Biochemist: A tyrosine sits among the nonpolar side chains of a helix in Mini-ribonuclease 3, and a 64-residue minibinder is modelled against that surface.

The target sequence is: MKKTETDTDPNLLNSLALAYMGDAVIEVYVRKAIISSSGVTKPHALHVQAVDYVSAKSQSRFLHELMDEGFLTEDELNAVRRGRNAKSHSVPRNTDVQTYNFSTGFEALIGVLFFMGKQERIEEIMEKMFINHPVERSGH

The starting binder is: DDDENYSMEEVLELMAELIRAAMKLAKKEGLSSDEFDDIVIYGMEQSPSKIKKIIEEIKKKIAQ

How do they meet?

Structural biologist: That tyrosine is the target's Y20, and F36, D37, V40, I41 and M44 of the binder's second helix gather around it. The binder's first helix lays M8, L12, A16, I19 and M23 across a surface that includes target A17, M21, V28, F114 and F115. Every structure and binding effect here comes from a computational model's assessment of the interface, with nothing measured.

Biochemist: What does I19L do in the binder's first helix?

Structural biologist: It is predicted to be neutral. Leucine, an isomer of isoleucine, meets the same target residues, A17, Y20 and M21, although binder A16 loses touch with M21. The starting design remains the running best.

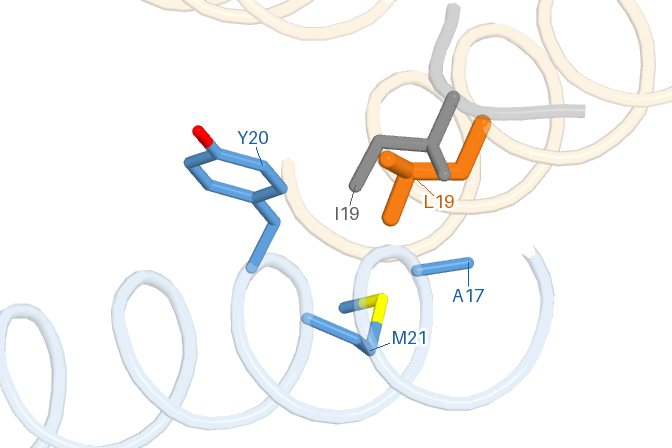
I19L beside target A17, Y20 and M21, with the old side chain gray, the new one orange and target residues blue. These views use one predicted model apiece and draw its polar contacts as dashes; a bond that most other predictions lack is treated as absent in the text.

Biochemist: And M8D, earlier in that helix?

Structural biologist: Predicted affinity increases, making this mutant the running best. Methionine lies against target V28 and K32, whereas aspartate keeps the V28 contact and forms a salt bridge with target R31. Pairing opposite charges plausibly helps, but the binder also shifts, bringing its M15 onto target M21 among other changes.

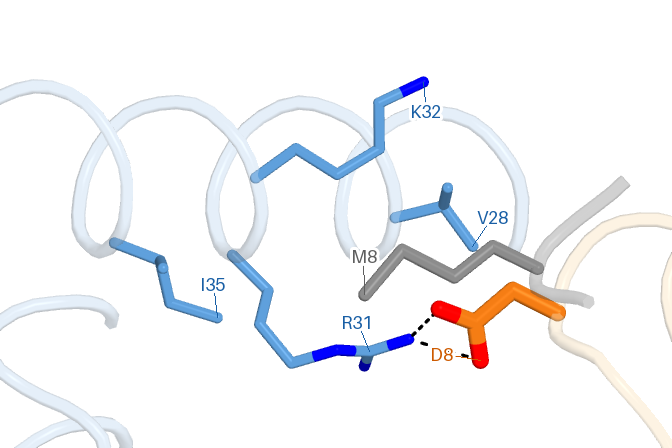
M8D with target V28, R31, K32 and I35.

Biochemist: What about D37E in the second helix?

Structural biologist: It scores above the running best and is carried forward. In the M8D design, the aspartate hydrogen-bonds to target N14. Glutamate, in an adjusted pose, rests against target L16 and Y20 and hydrogen-bonds to the tyrosine. Its extra methylene may let it cover nonpolar surface while reaching a polar partner.

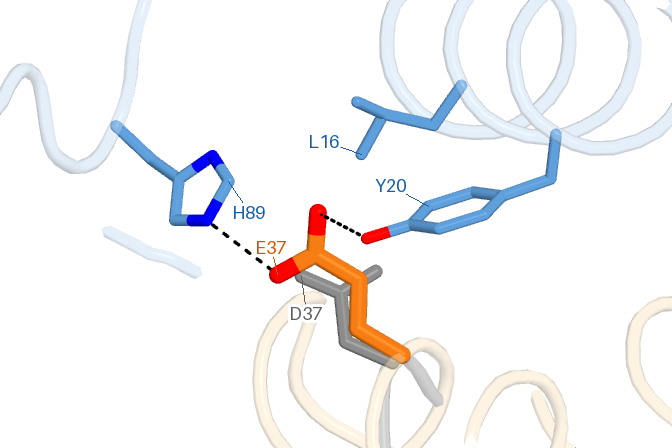
D37E near target L16, Y20 and H89, with the old binder laid onto the new pose.

Biochemist: How does E37I fare at that position?

Structural biologist: It is a far poorer predicted binder, so glutamate stays. The mutant cannot be placed reliably on the target, leaving its contacts unknown. Isoleucine's side chain cannot make the hydrogen bond to target Y20, which may be part of the cost.

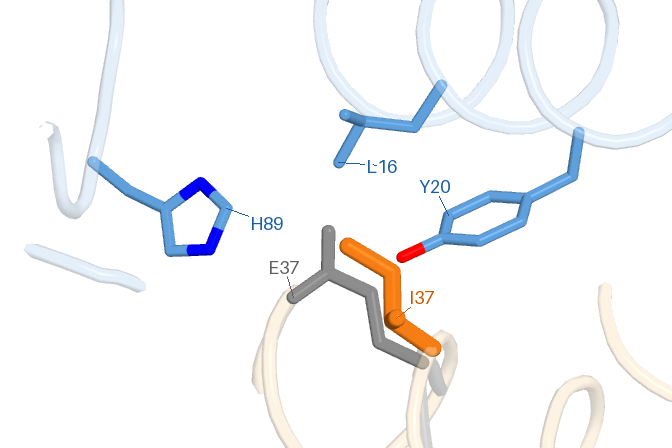
E37I laid onto the earlier pose, near target L16, Y20 and H89.

Biochemist: What happens with K27L, late in the first helix?

Structural biologist: Predicted affinity decreases sharply, and lysine is retained. It only grazes target N14, yet the leucine mutant has no trustworthy docked arrangement. Such a light contact doesn't explain so large a loss.

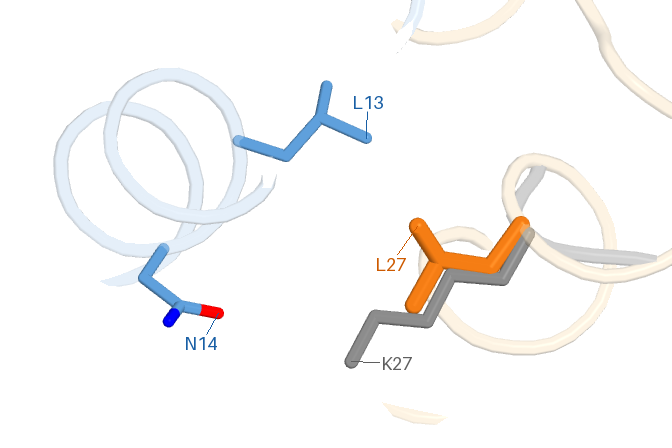
K27L laid onto the earlier pose, beside target L13 and N14.

Biochemist: Back in the second helix, what does E37F give?

Structural biologist: It scores far below the running best and is dropped. Glutamate's contacts with target L16 and Y20 give way to an uncertain placement. An aromatic ring might seem a natural neighbour for those residues, but like isoleucine it offers no carboxylate, suggesting that nonpolar contact alone is insufficient here.

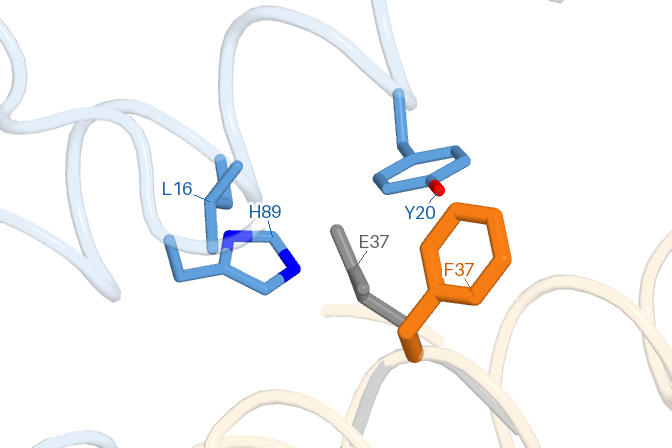
E37F superimposed on the earlier pose, with target L16, Y20 and H89.

Biochemist: And D8L together with S32V?

Structural biologist: The pair is predicted to be strongly deleterious, and neither is kept. Binder D8 currently touches target V28 and K32; after the binder shifts, leucine touches only V28. In the binder's loop, S32 skims target T6 and D7, while valine finds no lasting partner. Losing an acid near basic target residues could matter, but the two effects cannot be separated.

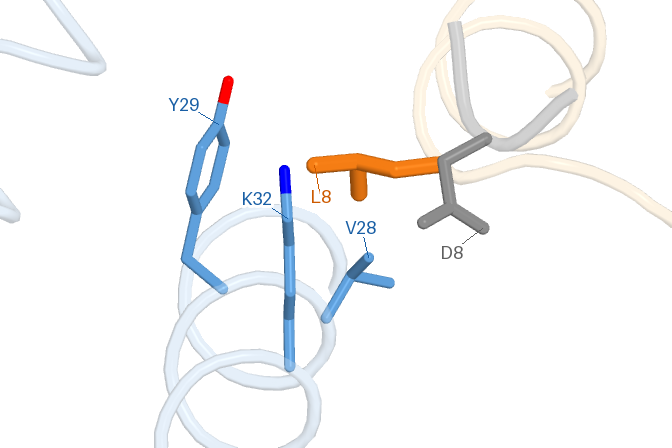
D8L with target V28, Y29 and K32.

Biochemist: What does M15S do in the first helix?

Structural biologist: It is predicted to weaken binding, so the running best stands. Methionine brushes target M21 and A24. Serine does contact M21, but the pose moves, separating binder I19 from target Y20 and binder M23 from target N14 and A17. Perhaps a small side chain lets the helix settle less favorably.

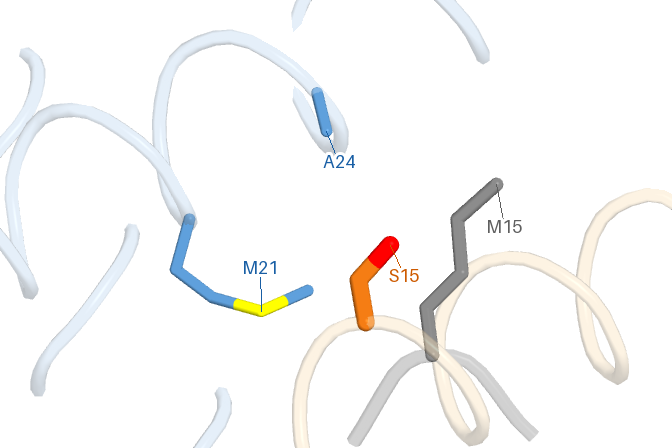
M15S beside target M21 and A24.

Biochemist: How about G30L in the loop?

Structural biologist: That mutant is a poorer predicted binder and is set aside. Glycine has a marginal contact with target T8, leucine has no consistent target contact, and binder A16 loses target M21. Glycine permits backbone angles that leucine disfavors, so strain in the turn is a possible cause.

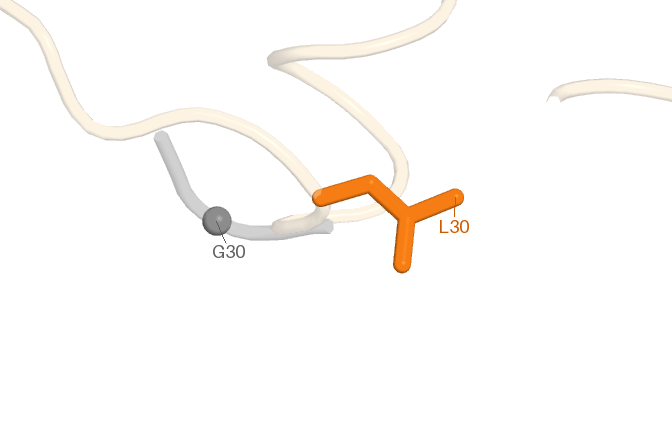
G30L, with the old binder laid onto the new pose and no target residue close enough to draw.

Biochemist: What comes of combining M23E and M44F, in the first and second helices?

Structural biologist: Together they are predicted to strengthen binding, and both enter the running best. Binder position 23 trades contact with target N14 and A17 for a hydrogen bond to T8 in a target loop. At binder position 44, phenylalanine meets target Y20 and M21, where methionine meets Y20 and A24. The binder repositions, gaining a salt bridge from its E9 to target K32 and losing the hydrogen bond from its E37 to target Y20. An acid by a polar loop and a ring on nonpolar surface both make sense, but neither can be credited alone.

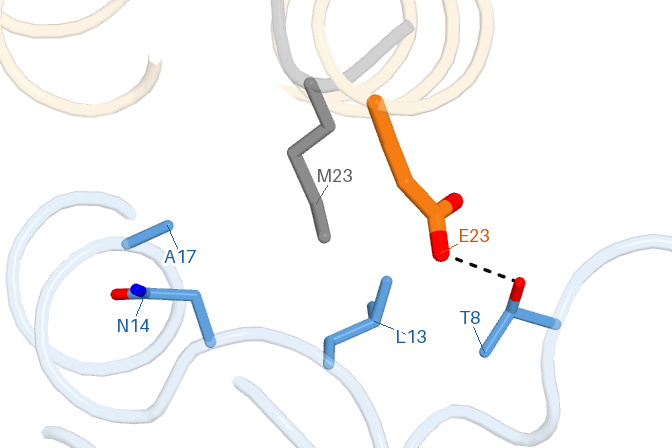
M23E with target T8, L13, N14 and A17.

Biochemist: And M15Y on that background?

Structural biologist: It is a better predicted binder and becomes the running best. Methionine now lies against target M21; tyrosine spans both M21 and A24, and binder I41 picks up target L16. Given the loss with serine, a large side chain covering this patch seems useful.

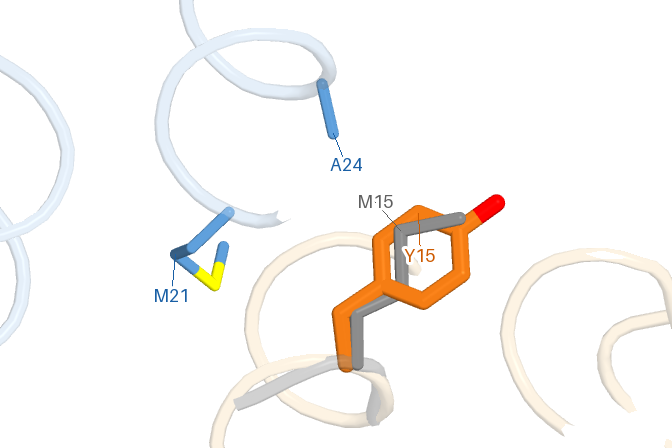
M15Y beside target M21 and A24.

Biochemist: What does F44Y do?

Structural biologist: It is predicted to weaken binding greatly, so phenylalanine stays. No dependable pose emerges for the mutant. The only addition is a hydroxyl, which might be costly to accommodate where the ring meets target Y20 and M21.

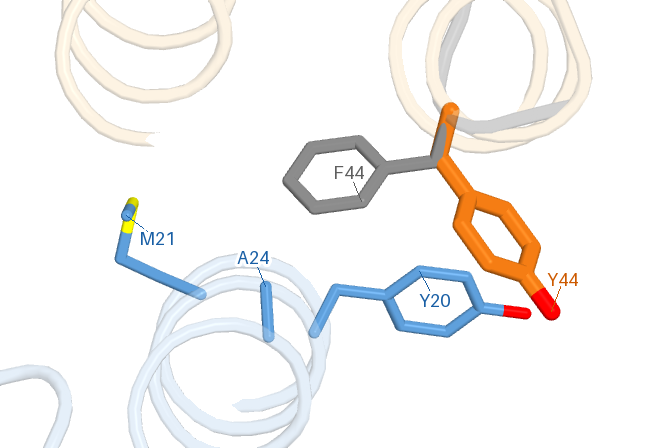
F44Y laid onto the earlier pose, near target Y20, M21 and A24.

Biochemist: And D8F with F44L?

Structural biologist: This mutant scores below the running best and goes no further. Phenylalanine at binder position 8 touches target V28 and K32 but gives up aspartate's salt bridge to R31. Leucine at binder position 44 keeps target Y20 and loses M21. Either loss could contribute, as could binder V40 and I41 parting from target A17 and L16, respectively.

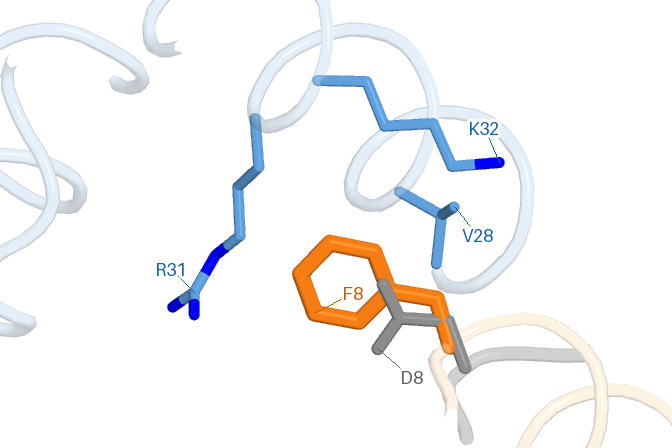
D8F with target V28, R31 and K32.

Biochemist: What about I58L in the third helix?

Structural biologist: Predicted affinity is essentially unchanged, and isoleucine remains. Neither side chain makes sustained contact with the target, which fits a conservative substitution outside the interface.

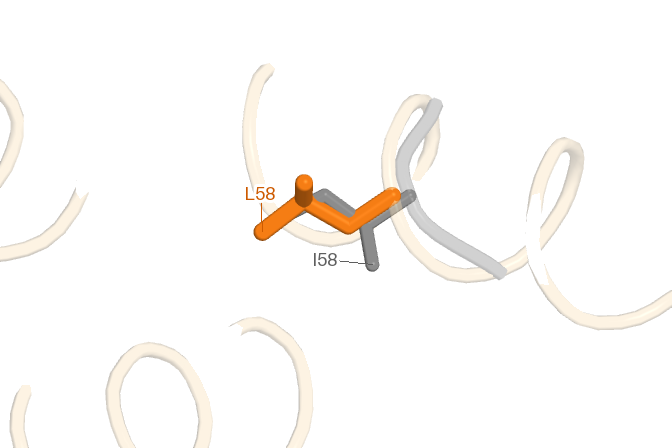
I58L, with no target residue near enough to draw.

Biochemist: How does E13W fare in the first helix?

Structural biologist: It scores about level with the running best and isn't adopted. Glutamate only just reaches target F114, and tryptophan establishes no stable contact, so apparently little is lost or gained.

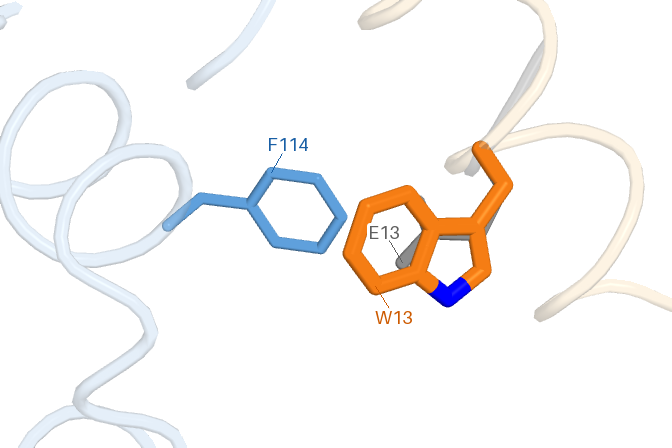
E13W near target F114.

Biochemist: What happens with E37S?

Structural biologist: Predicted affinity decreases steeply, so glutamate is kept. In the running best it hydrogen-bonds to target N14 and lies against N14 and L16, whereas serine scarcely reaches L16. The pose shifts too, and binder R20 and E23 lose contacts with the target loop at D7 and T8. With aspartate, isoleucine and phenylalanine also scoring below glutamate, this position seems to need both length and a polar, probably acidic, tip.

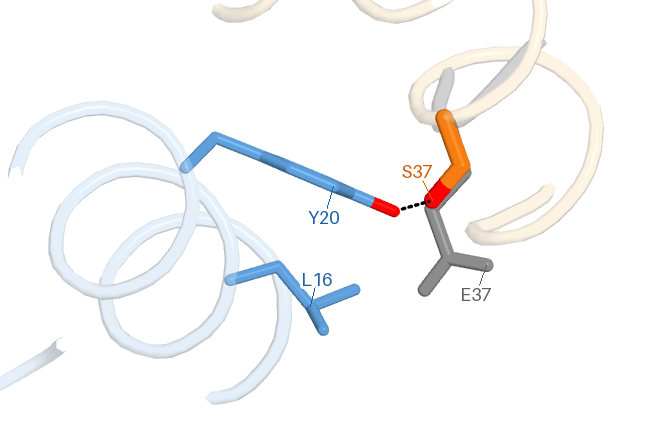
E37S near target L16 and Y20, with the old binder laid onto the new pose.

Biochemist: And I41V, a turn along that helix?

Structural biologist: The substitution is predicted to be neutral, leaving the running best as it is. Valine, one carbon smaller, keeps target Y20 but gives up L16, so that particular contact appears dispensable.

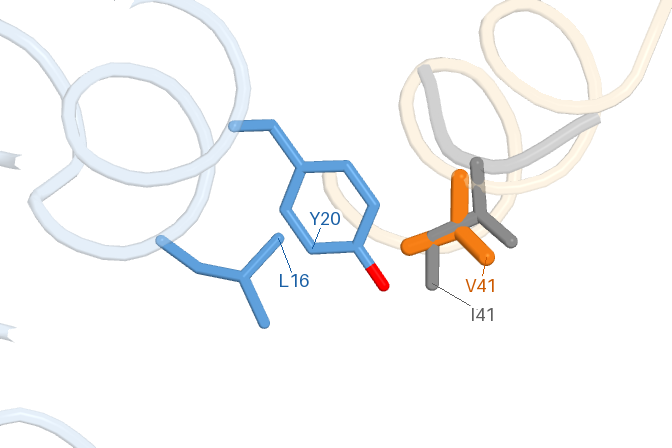
I41V beside target L16 and Y20.

Biochemist: What does L12P do in the first helix?

Structural biologist: It is predicted to be highly deleterious and is discarded. Leucine nestles among target M21, A24, V25, V28 and F114, while the proline mutant cannot be positioned with confidence. Proline lacks both leucine's reach and a backbone amide hydrogen, so it probably disturbs the packing and the helix together.

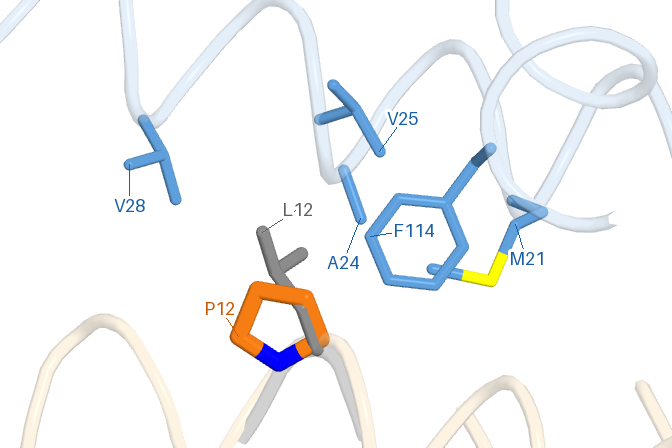
L12P laid onto the earlier pose, among target M21, A24, V25, V28 and F114.

Biochemist: Which design comes out best overall?

Structural biologist: The one carrying M8D, M15Y, M23E, D37E and M44F. It scores far above the start, and its interface is predicted with confidence.

Its sequence is: DDDENYSDEEVLELYAELIRAAEKLAKKEGLSSDEFEDIVIYGFEQSPSKIKKIIEEIKKKIAQ

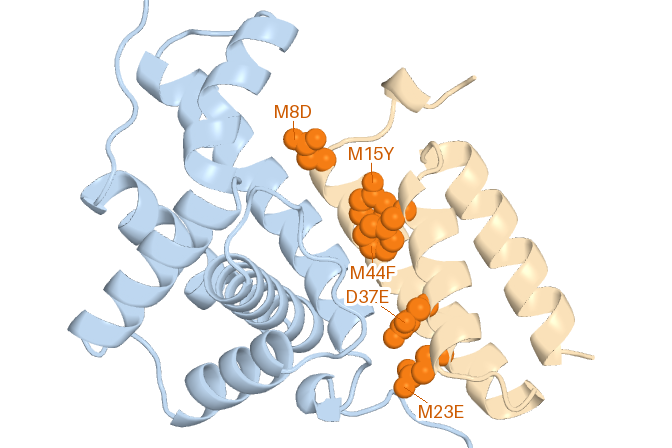
The final complex, with the target pale blue, the binder pale orange and side chains that differ from the start as orange spheres.

Biochemist: So what does this target want from a binder?

Structural biologist: The predictions favor a nonpolar centre with polar edges. On the binder's first helix, L12, A16, I19 and a large residue such as Y15 cover the target surface around M21, A24, F114 and F115. On the second, F36 and V40 meet target A17, isoleucine or valine at 41 meets target Y20, and F44 spans target Y20 and M21.

At one edge, the binder's acidic D8 and E9 pair with target R31 and K32. At the other, binder R20 and K24 pair with target D7, while binder E23 and K27 hydrogen-bond to target T8. Binder position 37 does best with glutamate, reaching target N14 and L16. The gain from E23 and F44 is seen only jointly, and several other contacts are untested by substitution.

In the binder, the predictions disfavor short or purely nonpolar side chains at 37, proline at 12, serine at 15, tyrosine at 44, and leucine at 27 or 30. Hydrophobic replacements for D8 also look unfavorable, though that evidence comes from double mutants and the starting methionine.